# Substitutions in a minibinder against a DUF47 protein

The target is a DUF47 domain-containing protein from Thermoprotei.

Target sequence: MLKRILRRIYVSPEESVMEMILEHASLCKRAVQLLEEVLKLAVKGEASERGIMGVEKAEREADKLRRAILDQLAEGALPPLSREDFVRLAERVDMIADWSREACRVMRAISDPSRLAKVGKPLLDLASYAREAAEKLFEALQALNTDLERARELIAEVERIEDRGDWTYAECLALLSRSWSEINDPLVLILVEDVENVVDASEDASDVLEEIIVRALR

Starting binder, the first baseline: MTLFEQFLETHEIARGIDYVTKEDRRRVADLALPFLVALAAGSPAAEDWLRRYREAVEESARRAAQ

In silico complex, binder last:
């Protein structure tokens, strides 16, 4: 109790920037969780302005933290060799929220949302993989200081989820191709691509995290 | 080549840029949407939006190469 209270007051620069990295990743995870909720409604023909605003808010907050993390690293938080890896990590994690915001922008521009229903099942599967990958990445970050073996297991799970996402994305493209005469909306194609980019962003971040772990074990 | 095919070619380049800043990437990404909207609407403005998008992608690629 008292030791934890004193630690809060006297947090080292390394612990402070790591707390910011976790908070940033949590906001990015929240953005994709909200994106999935928005997409579940959209494929039913239901608009969720509140959900889209939630994604946008999470992304704005994440962007503020990203800048603060980069400022802390530039001011000498962490040893010099680690700074570049954690800069890369923060930038890759941030892409989860950034692509989630982009998906919402595209979704708002689709004038006939009934076209989303035609790709709904694989699109929702892809969104589920996007959420799951971000959640596993966040868990890996949480485990970083206490259980490196667990963190590496979670990173491997992110890669397996991304592999399933690749197959689901190909399924979306195949369905779009077969149904193009009915859909014929480039915004639907780009939306599917944006959701795939959210999945890829988690895997890209997990690759950087694995590099950090490998270097720490040397 | 259709306008959409030209867009996809440019878009693939844009996805591969190691952008100098997040703001630079956002600037480029923000220009793709007006093109897609104009294209979906059959608007003659689509050609101008594609030109602006392509120019922004080329500028960001030059910045990243420096």
């Amino acid at each position: 109790m008292l030791k934890r209270i004193l630690r809060r007051i006297y947090v080292s620069p390394e612990e402070s920037v790591m707390e910011m990295i976790l908070e940033h990743a949590s906001l990015c995870k929240r953005a994709v969780q909200l994106l999935e909720e928005v997409l579940k409604l959209a494929v039913k023909g239901e608009a969720s302005e509140r959900g889209i605003m939630g994604v946008e808010k999470a992304e704005r907050e994440a962007d503020k933290l990203r800048r603060a993390i980069l400022d802390q690293l530039a001011e000498g938080a962490l040893p010099p060799l680690s700074r570049e890896d954690f800069v890369r990590l923060a930038e890759r994690v941030d892409m989860i929220a950034d692509w989630s915001r982009e998906a919402c922008r595209v979704m708002r521009a689709i004038s006939d949302p009934s076209r989303l229903a035609k790709v709904g099942k694989p699109l929702l599967d892809l969104a589920s993989y996007a959420r799951e990958a971000a959640e596993k990445l966040f868990e890996a970050l949480q485990a970083l200081n206490t259980d490196l073996e667990r963190a590496r297991e979670l990173i491997a799970e992110v890669e397996r989820i991304e592999d399933r996402g690749d197959w689901t994305y190909a399924e979306c493209l195949a369905l779009l191709s077969r149904s193009w005469s009915e859909i014929n909306d480039p915004l639907v194609l780009i939306l599917v691509e944006d959701v795939e980019n959210v999945v890829d962003a988690s895997e890209d971040a997990s690759d950087v995290l694995e590099e950090i772990i490998v270097r720490a074990l040397r | 080549m259709t306008l959409f095919e030209q867009f996809l070619e440019t878009h693939e380049i844009a996805r591969g840029i190691d952008y100098v800043t997040k703001e630079d990437r956002r600037r480029v990404a923000d220009l793709a949407l007006p093109f897609l909207v104009a294209l979906a609407a059959g608007s003659p403005a689509a050609e101008d939006w594609l030109r602006r998008y392509r120019e922004a992608v080329e500028e960001s690629a030059r910045r990243a190469a420096q």

Every structure and binding outcome here is a computed prediction, not a measurement.

## Trial 1: H11R+R26K

Problem: Relative to the baseline, is H11R+R26K a tighter or a looser binder?

Solution: Neither; predicted affinity is about the same. Binder R11 trades a hydrogen bond to target E193 for salt bridges with E193 and D194, and packs against I190. Binder K26 keeps the bridge to target E59 but loses D98. Gain and loss may cancel, and the baseline stays.

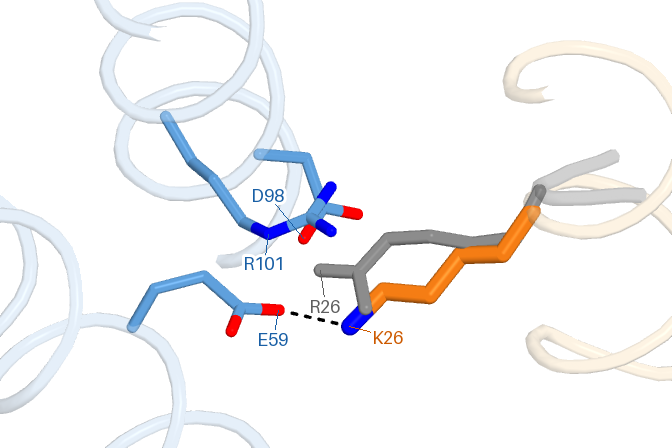
R26K near target E59, D98 and R101, with the old side chain gray, the new one orange and target residues blue. In every panel, a dashed line is a polar contact in that particular model; the description keeps to bonds found in a majority of the models.

## Trial 2: R25K+R26S

Problem: If we swap in R25K+R26S, does the binder hold on any differently?

Solution: Yes, its predicted hold is far weaker. In the baseline, both arginines form salt bridges with target D98, while R25 also rests against target M95 and R26 pairs with target E59. The variant cannot be placed reliably, so its contacts are unknown.

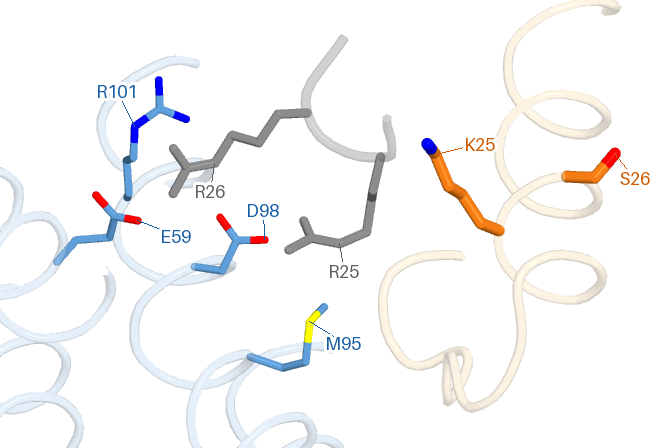
R25K+R26S laid onto the baseline pose, near target E59, M95, D98 and R101.

## Trial 3: R25G+R26A

Problem: Any binding benefit from R25G+R26A?

Solution: None; it is a large predicted liability, again without a dependable bound structure. Neither new residue can form the arginines' salt bridges, and glycine may also destabilize the binder's second helix.

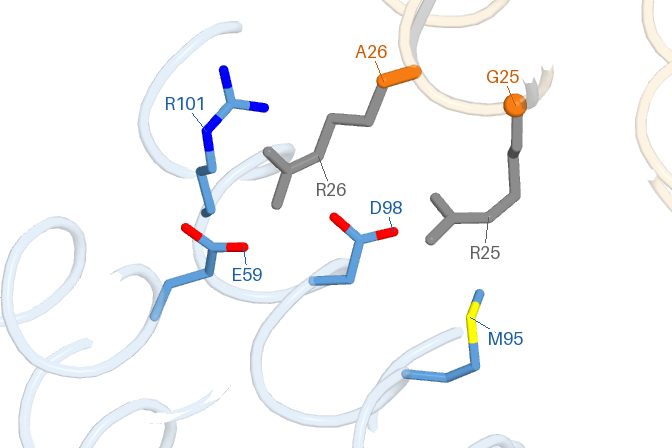
R25G+R26A laid onto the baseline pose, near target E59, M95, D98 and R101.

## Trial 4: E23D

Problem: Compared with the baseline, does E23D improve binding?

Solution: No, predicted binding is on a par. Binder E23 sits near the like charge of target D63, whereas the shorter aspartate only grazes target R67. The position seems to contribute little, and E23 stays.

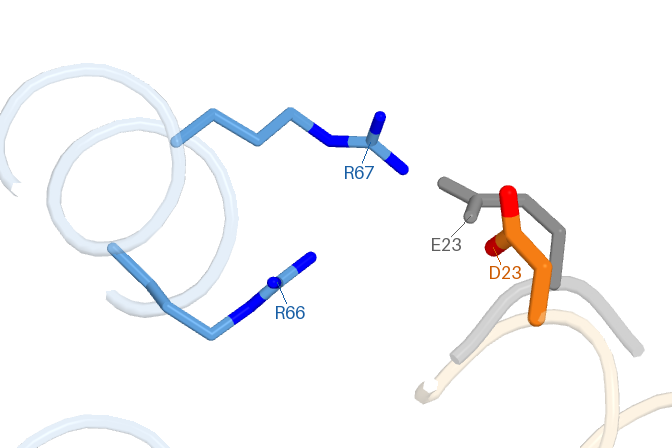
E23D beside target R66 and R67.

## Trial 5: A40R

Problem: How does A40R fare against the target?

Solution: It fares far better in the prediction and becomes the baseline. Binder A40, on the second helix, scarcely reaches target D185 and L187. Arginine forms a salt bridge with D185 and a hydrogen bond to the backbone of target A109, suggesting that alanine leaves useful surface unengaged.

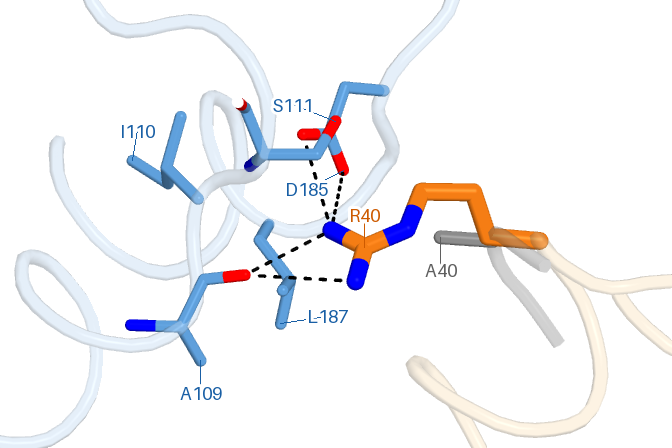
A40R among target A109, I110, S111, D185 and L187.

## Trial 6: H11N+R25D

Problem: Does H11N+R25D bind more tightly or more loosely than the baseline?

Solution: Far more loosely, by prediction, and no trustworthy pose emerges. Binder H11 normally touches target I190 and E193, while R25 meets target M95, W99 and D98. Aspartate would plausibly repel D98, though H11N may share the blame.

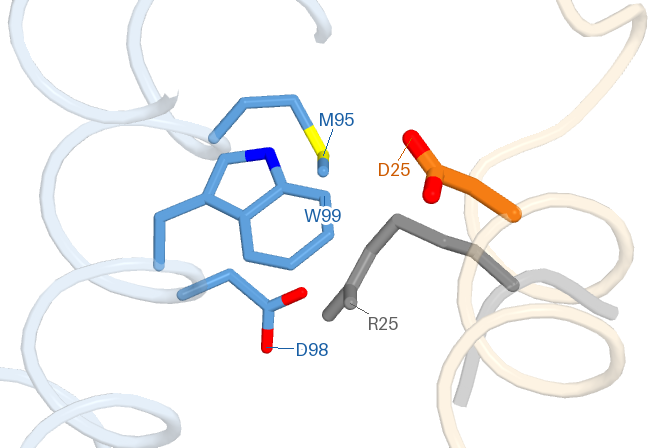
R25D near target M95, D98 and W99.

## Trial 7: R15I+R40I

Problem: Does swapping in R15I+R40I change the binder's hold?

Solution: Yes, it is predicted to lose hold. Binder position 15, on the first helix, leaves target E193 for W99. Position 40 exchanges its polar bonds for packing against target P186 and L187. The new hydrophobic contacts apparently fall short, but neither substitution is isolated.

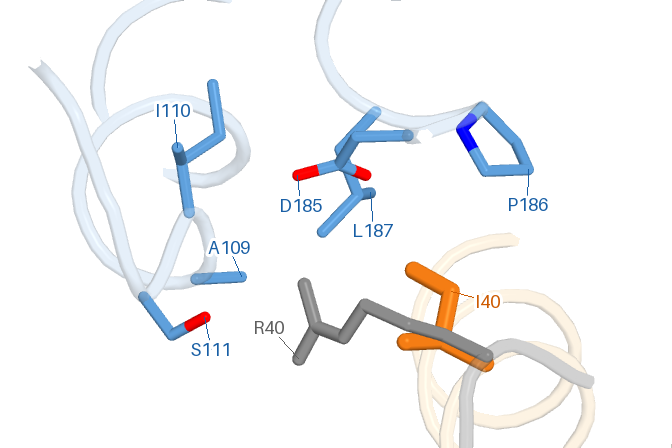
R40I among target A109, S111, D185, P186 and L187.

## Trial 8: F4L+R26H

Problem: Is there a binding benefit from F4L+R26H?

Solution: Yes, a large predicted benefit, and both join the baseline. Binder L4 packs against target P186, as phenylalanine does. Binder H26 gives up salt bridges with target E59 and D98, but rests against D98 and hydrogen-bonds to both D98 and R101.

A mostly neutral histidine may relieve repulsion from target R101, although F4L could also contribute. The gain comes even as binder R40 loses its bridge to target D185.

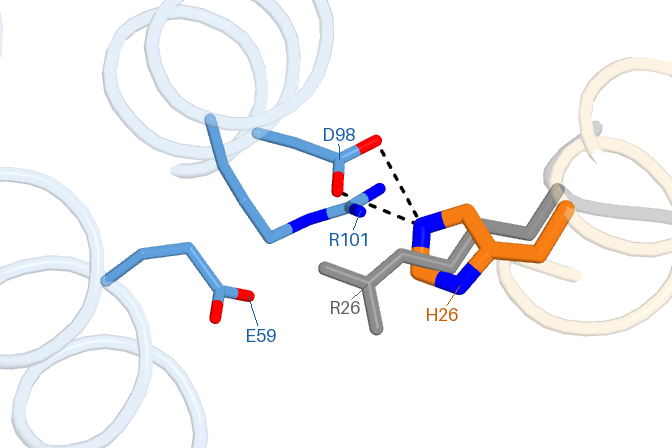
R26H near target E59, D98 and R101.

## Trial 9: R25Y

Problem: Does R25Y improve on the baseline?

Solution: No, predicted binding declines sharply. Tyrosine preserves packing against target M95 and W99 but loses the salt bridge to D98, and binder R15 parts from target E193. Packing alone seems insufficient at position 25.

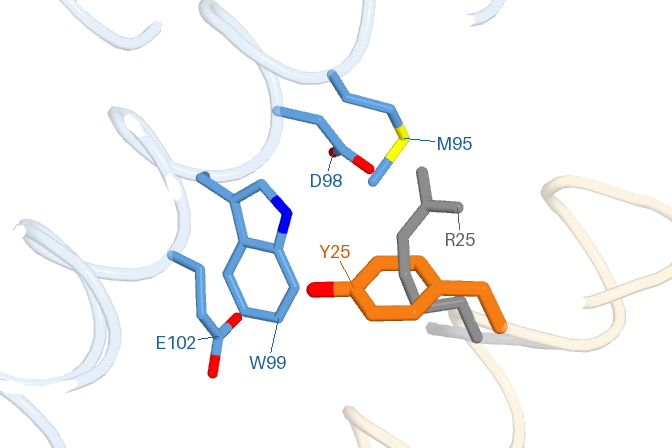
R25Y beside target M95, D98, W99 and E102.

## Trial 10: H26N+R40Q

Problem: How does H26N+R40Q fare beside the baseline?

Solution: It is predicted to fare far worse. Binder N26 only brushes target D98 and R101, losing histidine's hydrogen bonds. Binder Q40 hydrogen-bonds to target D185 instead of contacting A109 and S111. Either change could be costly.

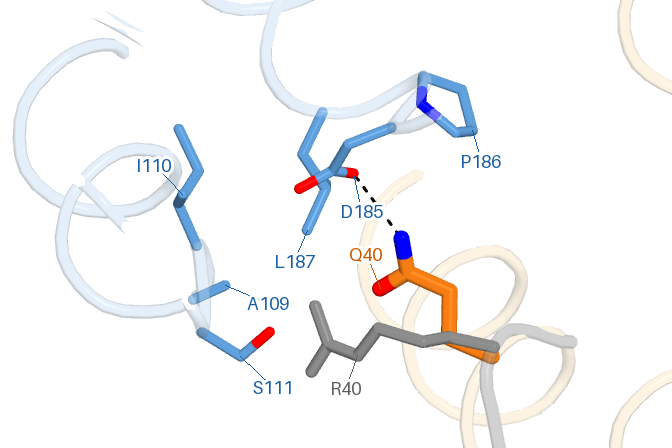
R40Q among target A109, S111, D185, P186 and L187.

## Trial 11: E12Y+K22R

Problem: Is E12Y+K22R a tighter or a looser binder?

Solution: Looser, as modelled. Binder Y12 removes a like charge near target E193 but finds no lasting partner. Binder R22 keeps lysine's bridges to target E59, D63 and D94 and adds D98, while binder R25 slips off target W99. These mixed changes do not clearly explain the decline.

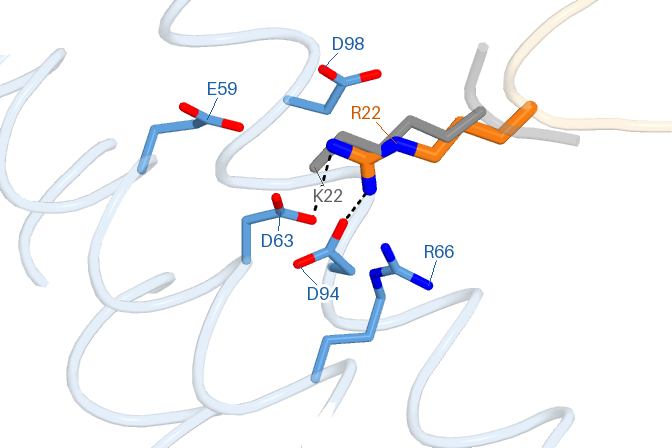
K22R among target E59, D63, R66, D94 and D98.

## Trial 12: R40V

Problem: With R40V swapped in, does the binder hold on differently?

Solution: Not really; the predicted hold is similar, and the baseline keeps R40. Valine replaces contacts to target A109 and S111 with packing against P186, so a positive charge appears dispensable here.

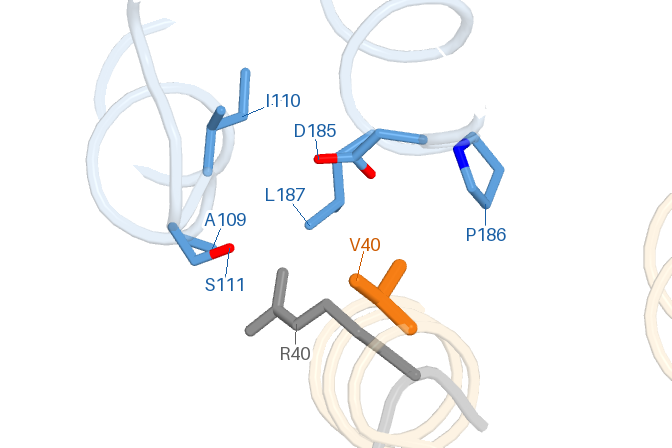
R40V among target A109, S111, D185, P186 and L187.

## Trial 13: R40D

Problem: Does R40D bring any binding benefit?

Solution: None; it is a predicted liability. Aspartate loses the contacts with target A109 and S111 and, unlike valine, makes no stable replacement. Its charge may also be unwelcome near target D185.

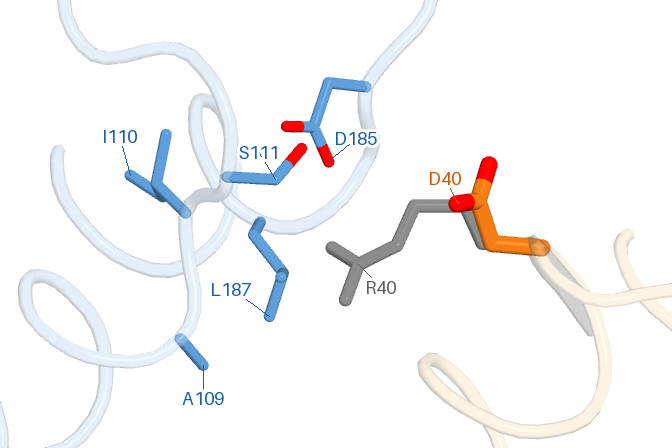
R40D among target A109, I110, S111, D185 and L187.

## Trial 14: A32M+R40V

Problem: Compared with the baseline, does A32M+R40V improve binding?

Solution: Yes, predicted binding improves, and both carry forward. Binder M32 reaches target I190, where alanine has no lasting contact, and binder F7 and L36 also settle against I190. Binder V40 again meets target P186. Since R40V alone is neutral, methionine probably drives the gain by building up this hydrophobic cluster.

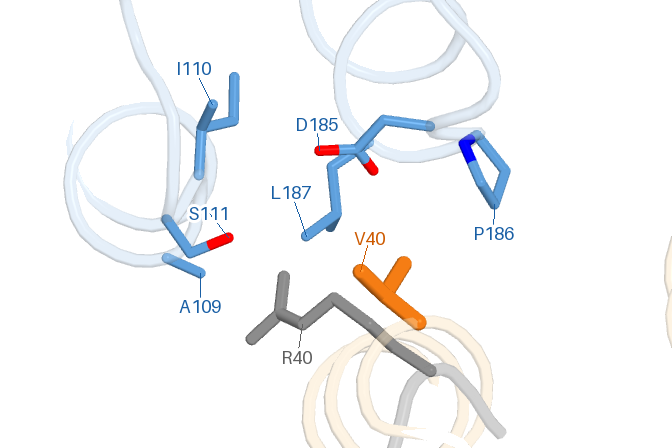
R40V near target A109, S111, D185, P186 and L187.

## Trial 15: T2S+M32A

Problem: How does T2S+M32A fare against the target?

Solution: It fares worse in the prediction. Binder position 2, in a loop, has no consistent target contact either way. M32A removes packing against target I190, binder F7 loses I190 too, and binder K22 leaves target D98. The missing methionine is the likelier cause.

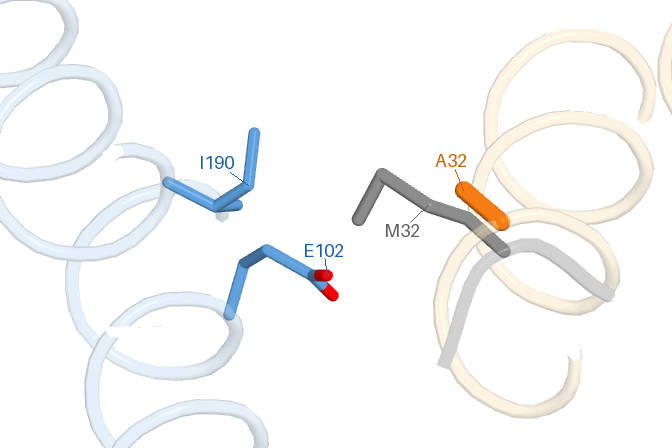
M32A near target E102 and I190.

## Trial 16: R25N+L39P

Problem: Is R25N+L39P tighter or looser than the baseline?

Solution: Far looser, by prediction, with no reliable placement on the target. Asparagine lacks the charge and reach that binder R25 brings to target D98, M95 and W99. Binder L39 only skims target P186, but proline could distort the second helix. Both substitutions may hurt.

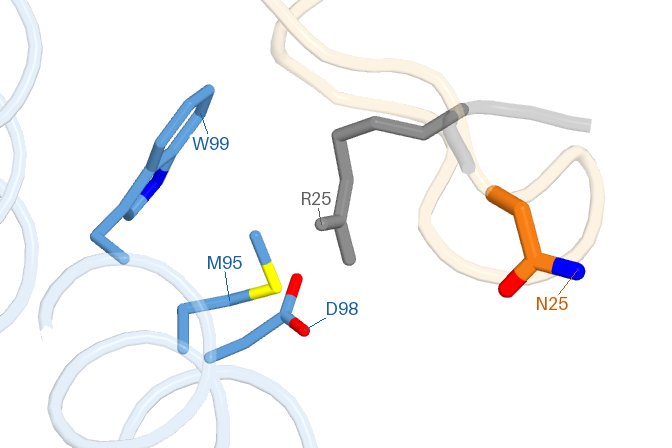
R25N near target M95, D98 and W99.

## The best design: F4L+R26H+A32M+A40V

The design from trial 14 ranks highest, with predicted binding far better than the start and a confidently modelled interface.

Final sequence: MTLLEQFLETHEIARGIDYVTKEDRHRVADLMLPFLVALVAGSPAAEDWLRRYREAVEESARRAAQ

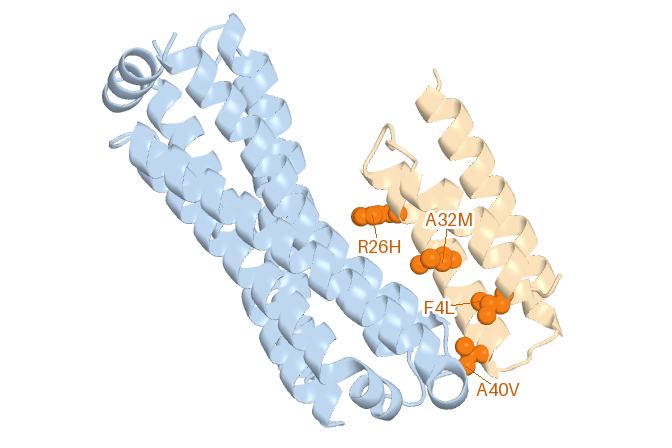
The final complex, with the target pale blue, the binder pale orange and the side chains of F4L+R26H+A32M+A40V as orange spheres.

## What this target wants

The predictions favor positive charge facing the target's acidic patch. Binder K22 bridges target E59, D63, D94 and D98, while binder R25 combines a bridge to D98 with packing against target M95 and W99. Next door, histidine appears to suit binder position 26, near target D98 and R101, though its gain is seen only alongside F4L. Binder H11 and R15 engage target E193, and binder D30 pairs with target R105.

They also favor hydrophobic cover over target P186, L187 and I190, supplied by binder L4, F7, M32, L36 and V40, with binder L33 against target V106. Position 40 does well with either arginine or valine, each making contacts of its own.

The predictions argue against alanine at binder position 32, and alanine or aspartate at 40. Above all, they discourage replacing binder R25: every variant that does so ranks far worse, although only R25Y tests that position alone.